Side-chain replacements in a minibinder against a Bacteroidota zinc-finger domain-containing protein

The chemical problem at this site is to cover nonpolar side chains while accommodating the charged and polar groups interspersed among them. The surface is helical and belongs to a zinc-finger domain-containing protein from Bacteroidota, possibly a single domain of it. The binder is an 89-residue minibinder with three helices. All structures and binding changes described here are computed predictions, not experimental observations.

Target sequence: MINRWKLSCRAATELMERQLREELNRSEKIKLGLHTLICSACRRYEKQTQLIEQLFRAKEKAAMEAKTEAQIEILEEKILEELKRKDLD

Starting binder sequence: QSLEELDVLILKALKEALKNFLIAAENGIISIEAMEIAKKRLRKNIDKFAKMLVNPDLEEDVKDLKKDFAKVAKKVDKIIAKEKKAESQ

Computed backbone of the complex, before any changes:
Amino acid sequence: MINRWKLSCRAATELMERQLREELNRSEKIKLGLHTLICSACRRYEKQTQLIEQLFRAKEKAAMEAKTEAQIEILEEKILEELKRKDLD
Amino acid sequence: QSLEELDVLILKALKEALKNFLIAAENGIISIEAMEIAKKRLRKNIDKFAKMLVNPDLEEDVKDLKKDFAKVAKKVDKIIAKEKKAESQ
């Protein structure tokens, strides 16, 4: 039982890699889907991968927003200093 | 979520992924192909994280993570070699 389960997980990970290349037929897609519903290790692996990708995307978005805000603040300070020097108000 | 707080979360997720990768490899849960794929992805993610790190408090932790990855990768490479030898017999 345990050895058959280990071999099934090994086969599932190979199917997951082939699925990324869109090489699975209908039967293989069904077998993979059933395995991931039953095997918590494969499900956890998928969730962990998704979490890391989500965190990287969140950081990239936040970094872009912070850079834009800093650039706007620097520009605003320069404009206000220039207006103050010219005594426009 | 500040960029520094996101760095903490990404570090934590990468450390968990590395730990779970070693456990899965040592217990024979994932295939040789999956071990190679996961190793490459972890290295890529760790290198990406190191390049985008903004939290100065984590510089030593990232250094330690890279060292831990090298140790895990070495162990996993030995497991792969052992399993390839067994399969060819």

Initially, binder helix 1 runs along the target from Q48 to A63, the following loop meets target C9 to E14, and helix 2 reaches from target T13 to E60. In each round, a script makes replacements in the baseline, the best binder up to that point.

1. Should I30->V be adopted, the target is predicted to be held about equally tightly. This loop residue keeps its backbone hydrogen bond to target R10, but the shorter valine loses contact with target T13. That side-chain contact appears to matter little here, and the baseline is unchanged.

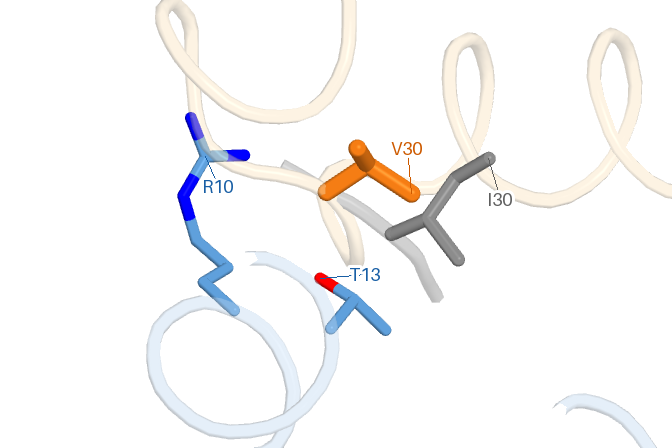
I30->V beside target R10 and T13, with the old side chain gray, the new one orange and target residues blue. Dashes in these pictures mark polar contacts in a single prediction; a bond that most other predictions lack is treated as absent in the text.

2. The A13->F/N45->M/K48->V/M52->E variant is predicted to be a worse binder than the baseline and is dropped. Beforehand, A13 in helix 1 grazes target Q48, I52 and L55, while N45, K48 and M52 in helix 2 all rest on target F56, with K48 also forming a salt bridge to target E60. The variant cannot be placed reliably on the target, so its contacts are unknown. Crowding at position 13 or disruption around target F56 is plausible, but neither is isolated.

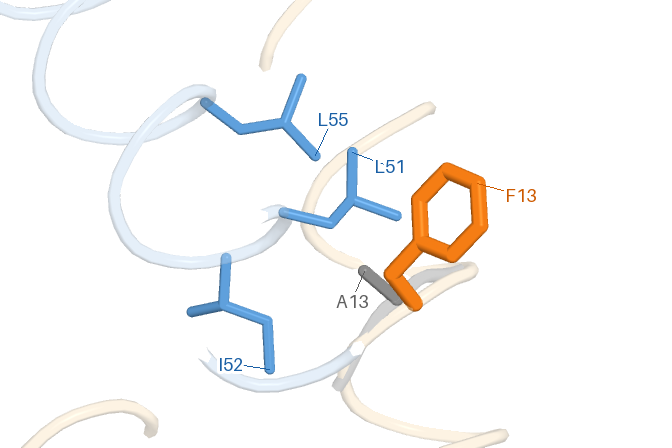
A13->F near target L51, I52 and L55, with the variant superimposed on the earlier design's pose.

3. As far as predicted binding goes, S31->K is neutral. The loop serine hydrogen-bonds to target T13, whereas lysine forms a salt bridge with target E14; both lie against target R10 and E14. One polar interaction seemingly compensates for the other, and serine stays.

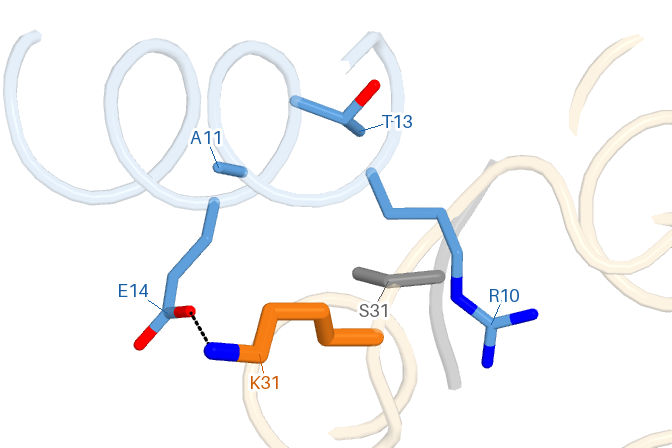
S31->K with target R10, A11, T13 and E14.

4. Following E16->L/A34->V/A38->G/F49->L, the target is expected to be bound about as well as by the baseline. In helix 2, valine extends the contact at position 34 from target T13 to E14 and E17, glycine gives up a faint contact with target Y45, and leucine takes over from phenylalanine against target F56. Position 16 in helix 1 only brushes target Q48 either way. Small gains and losses may cancel, and the set is not kept.

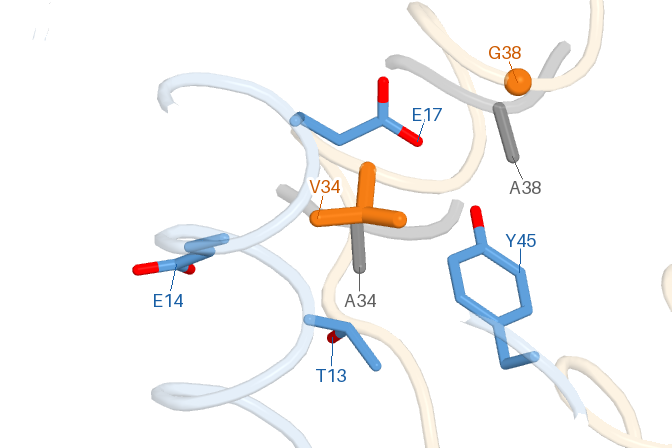
A34->V/A38->G with target T13, E14, E17 and Y45.

5. The computed effect of M52->F/L53->M on target engagement is negligible. Position 52 retains its backbone hydrogen bond to target K59, but the rigid ring lacks methionine's nonpolar contacts with target F56 and K59. Loop position 53 remains marginal to target K59. A new contact between binder A13 and target I52 may offset the loss, and the baseline stands.

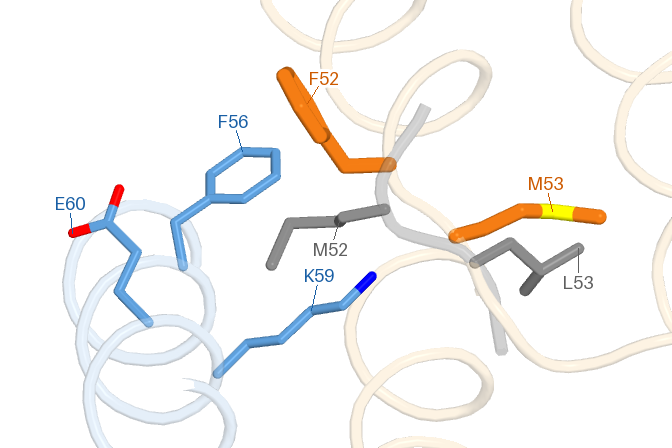
M52->F/L53->M with target F56, K59 and E60.

6. With I29->Y/N45->L, the binder is predicted to hold the target about as tightly as before. Loop position 29 exchanges contact with target C9 for a hydrogen bond between its backbone and that of target R10. Leucine at 45 reaches target I52 as well as F56, a reasonable nonpolar match. However, binder S31 loses contact with target E14, and binder R41 loses its hydrogen bond to target Y45. Neither replacement is retained.

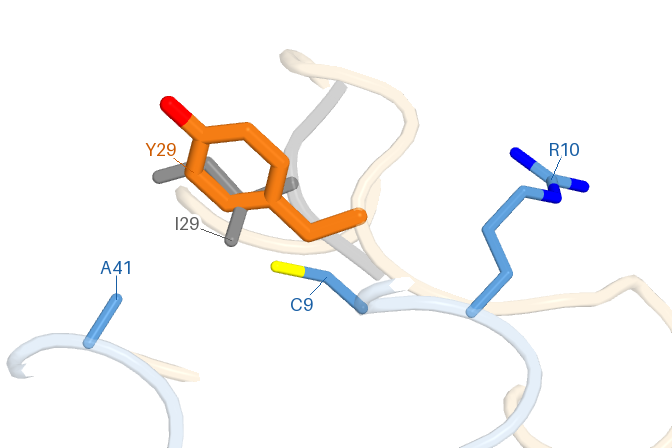
I29->Y with target C9, R10 and A41.

7. The I37->M variant is modelled as a better binder and becomes the baseline. Both side chains extend from helix 2 to target E17, so the contacts alone do not explain the gain. Unbranched, flexible methionine may fit more comfortably along the aliphatic part of the glutamate.

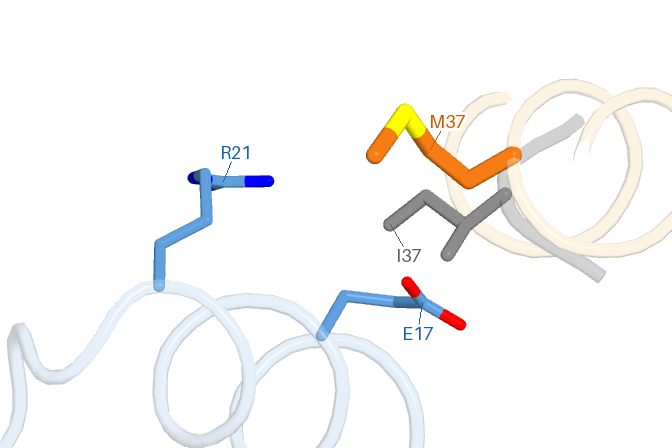
I37->M with target E17 and R21.

8. For predicted binding, K48->D is neutral. The short aspartate forfeits the salt bridge to target E60 and most of the contact with target F56, while binder M37 gains contact with target R21. The salt bridge therefore seems dispensable, perhaps because water competes for it, although lysine is kept.

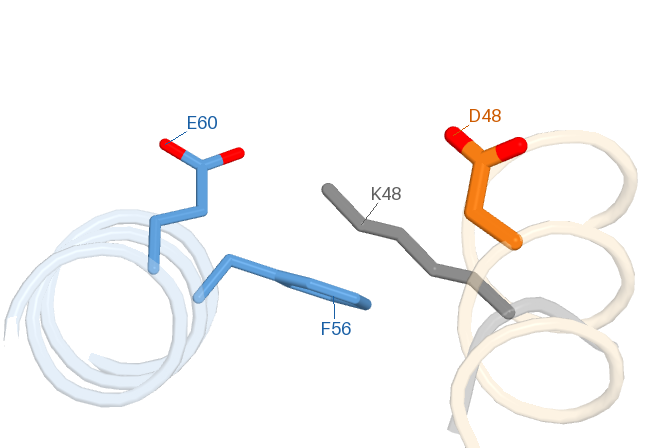
K48->D with target F56 and E60.

9. After E16->D, the target is expected to be bound about as well as by the baseline, which remains in place. In the current model, position 16 makes a backbone hydrogen bond to target Q48. Aspartate preserves both this bond and the negative charge, consistent with side-chain length mattering little.

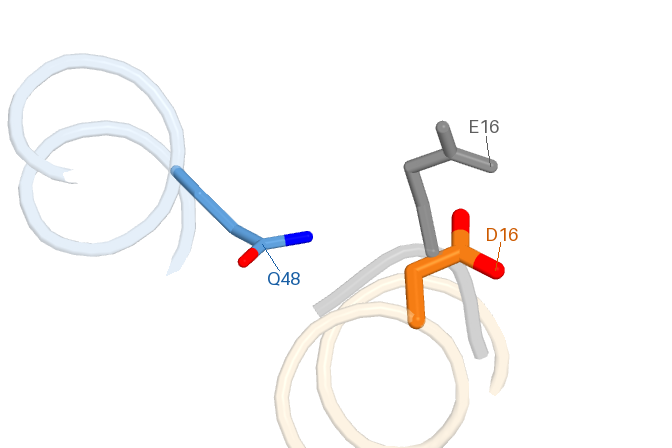
E16->D with target Q48.

10. Predicted target engagement is reduced by L3->Y/E16->L/N45->A/L53->M, and the set is discarded. Near the start of helix 1, tyrosine meets target K59, A62 and A63, as leucine does. L16 loses the backbone hydrogen bond to target Q48, and M53 loses its slight contact with target K59. A45 still touches target F56, and binder R41 gains target T49. Since L16 and M53 each occur in earlier neutral variants, the bulky Y3 or the small A45 may be responsible, but the causes are not separated.

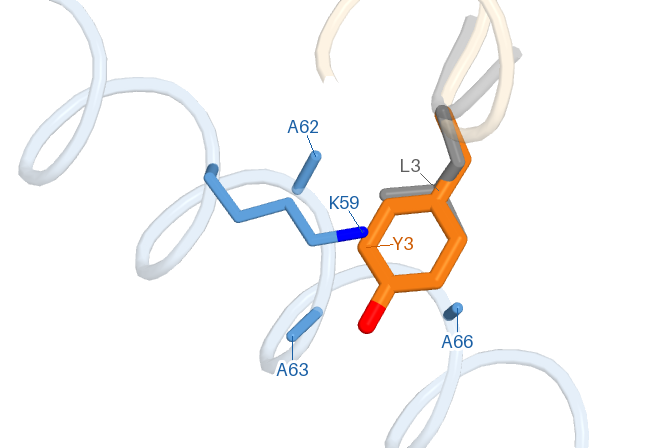
L3->Y with target K59, A62, A63 and A66.

11. Should A17->G/I30->V be adopted, the target is predicted to be held more tightly, and the pair is carried forward. Glycine in helix 1 trades alanine's contact with target Q48 for a light touch on target Q48 and I52. V30 keeps its contacts with target R10 and T13. The backbone hydrogen bond to target Q48 shifts from binder E16 to A13, which also gains target L51, while binder A24 meets target Y45. Removing a methyl group may let helix 1 settle closer. The neutral result for I30->V in round 1 supports this inference, though on a different baseline.

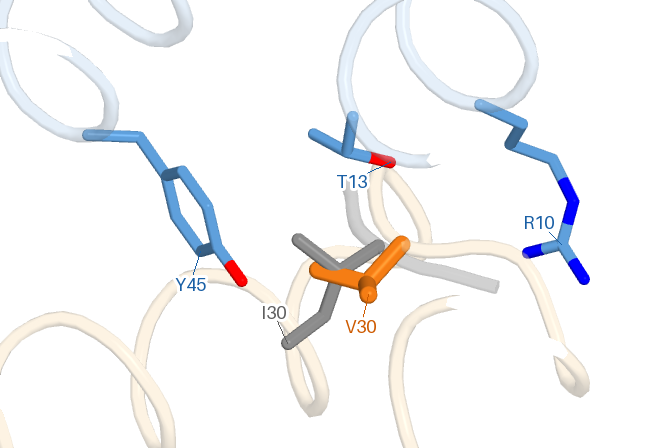
I30->V with target R10, T13 and Y45.

12. The F49->L variant is computed to be about as good a binder as the baseline and is not adopted. Either side chain lies against target F56, suggesting that this helix 2 position can use a nonpolar group without needing an aromatic ring.

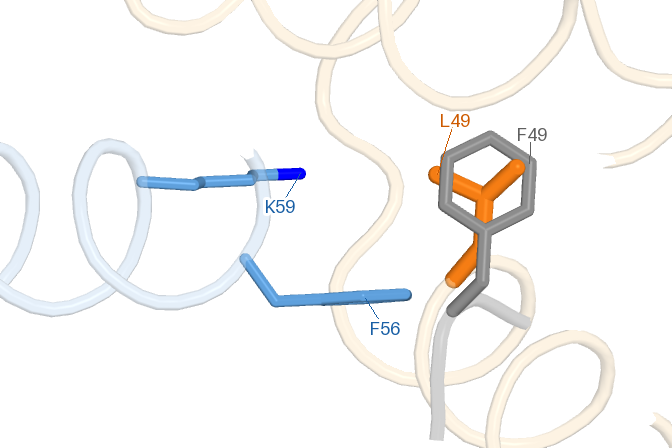
F49->L with target F56 and K59.

13. As far as predicted binding goes, L3->D/S31->M is strongly detrimental and is rejected. Aspartate forms a salt bridge with target K59 but abandons leucine's nonpolar contacts with target K59, A62 and A63. Methionine loses serine's contact with target R10 and hydrogen bond to target E14, and merely skims target K6. Binder M52 gains target E60, but A13 loses target L51, A24 loses target Y45, and I29 loses its backbone bond to target R10. Both ends of the interface seem to loosen, and neither replacement can be blamed alone.

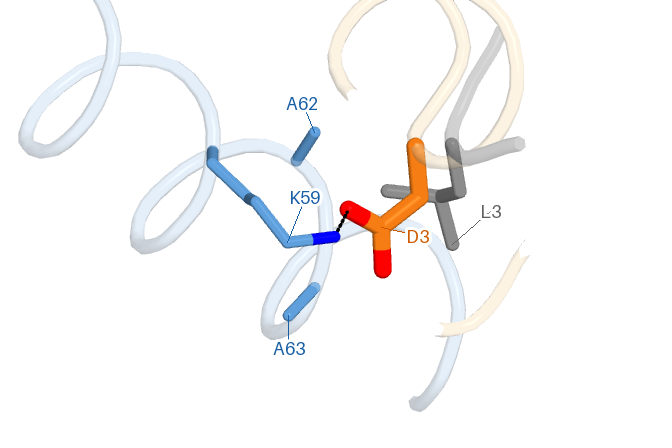
L3->D with target K59, A62 and A63.

14. Following G17->A/V30->L/M37->I/V54->T, the target is expected to be bound less well, so the baseline is retained. A17 again presses on target Q48, while binder A13 loses target Q48 and L51 and binder A24 loses target Y45. I37 reaches only target E17, whereas methionine in this baseline also reaches target R18 and R21. L30 preserves valine's contacts. New hydrogen bonds from loop residue T54 to target K59 and from binder R41 to target Y45 do not compensate, nor does added contact between binder D7 and target K59. The reversions at 17 and 37 are the likely causes, in keeping with rounds 7 and 11.

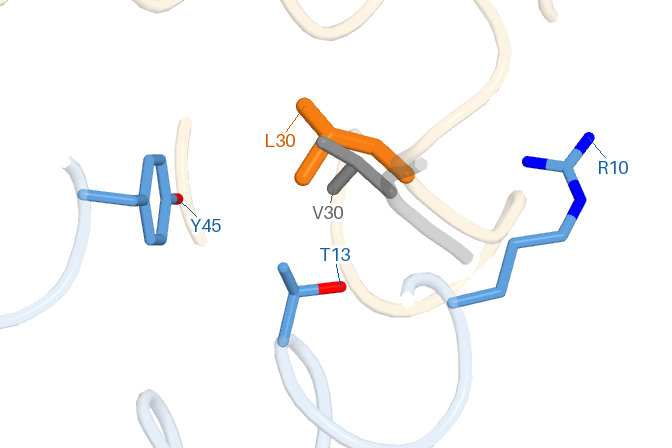
V30->L with target R10, T13 and Y45.

15. The predicted effect of E16->Q/R41->G on target engagement is a large reduction, and the pair is dropped. Glutamine maintains the contact with target Q48. Glycine removes arginine's salt bridge to target E17 and its contacts with target L20 and T49, and may also destabilize helix 2. Elsewhere, binder A13 loses target L51, and binder I29 loses a backbone hydrogen bond to target T13. Given the tolerance at position 16 in rounds 4 and 9, the missing arginine is the more probable cause.

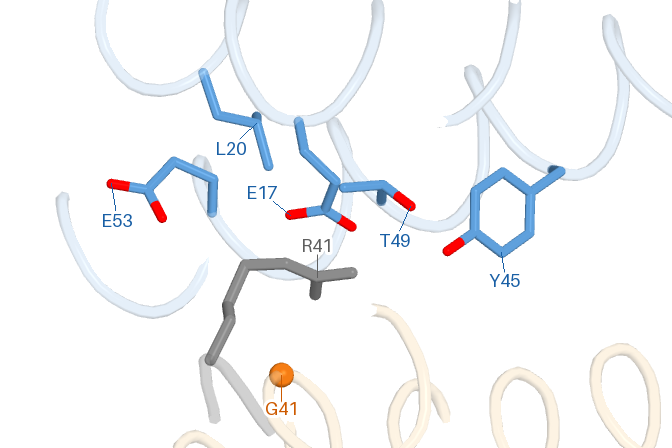
R41->G with target E17, L20, Y45, T49 and E53.

16. With E83->R, the target is predicted to be held about equally tightly. This helix 3 position goes from a salt bridge with target R10 to contact between like charges, and binder V30 loses its backbone bond to the same arginine. The contacts do not explain why this costs so little. Glutamate stays.

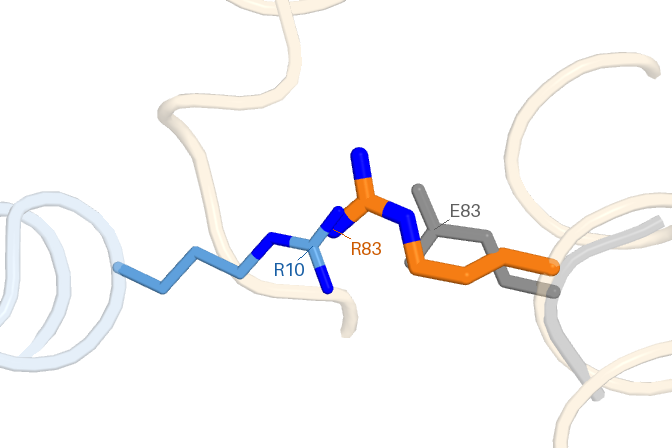
E83->R with target R10.

17. The A24->M/I29->A/N45->Q/F49->L variant is predicted to be a better binder and becomes the baseline. Methionine in helix 1 extends the contact at position 24 from target Y45 to A41 and C42. A29 gives up isoleucine's contacts with target C9 and A41, possibly making room for methionine, but retains backbone hydrogen bonds to target R10 and T13. The longer Q45 keeps target F56, adds I52 and hydrogen-bonds to E53. L49 remains against target F56, and binder S31 loses target R10. Because F49->L alone is neutral, the gain probably involves the other replacements, whose shares are unresolved.

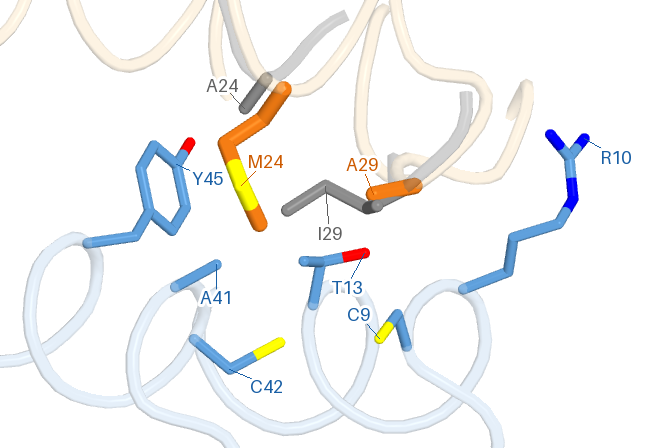
I29->A/A24->M with target C9, R10, T13, A41, C42 and Y45.

The best design overall carries A17->G/A24->M/I29->A/I30->V/I37->M/N45->Q/F49->L. It has a confidently modelled interface and is predicted to bind far better than the starting design.

Final binder sequence: QSLEELDVLILKALKEGLKNFLIMAENGAVSIEAMEMAKKRLRKQIDKLAKMLVNPDLEEDVKDLKKDFAKVAKKVDKIIAKEKKAESQ

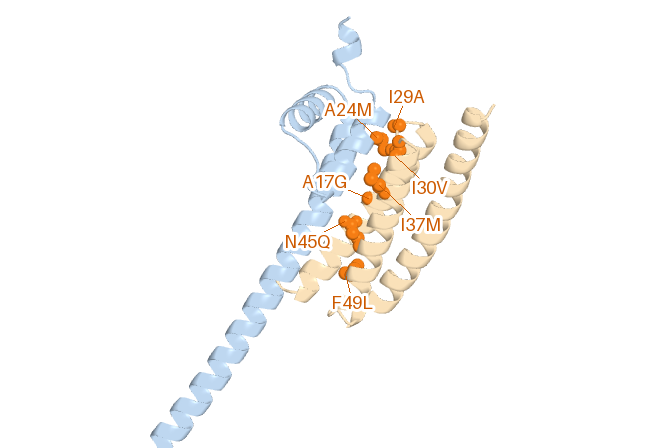
The whole final complex, with the target pale blue, the binder pale orange and side chains that differ from the start as orange spheres.

The predictions favor a nonpolar face on binder helix 1, with L3, L6, L9, I10 and L14 covering the target from I52 to A63 and D7 pairing with target K59. Of these, only position 3 is varied, and never alone. Small residues appear to suit binder positions 13 and 17 near target Q48, while M24 reaches target A41, C42 and Y45. Loop positions 28 to 30 contribute largely through backbone hydrogen bonds to target R10 and T13, and a polar residue at 31 suits target E14.

On helix 2, the predictions favor flexible M37 and positively charged R41 beside target E17, a glutamine at 45 that bridges target I52, E53 and F56, and nonpolar residues at 49 and 52 near target F56. The salt bridges from binder K48 and E83 seem individually optional. Glycine at 41, aspartate or tyrosine at 3, methionine at 31, phenylalanine at 13, glutamate at 52 and the reversions at 17 and 37 are best avoided, with the reservation that each is predicted to weaken binding only as part of a combination.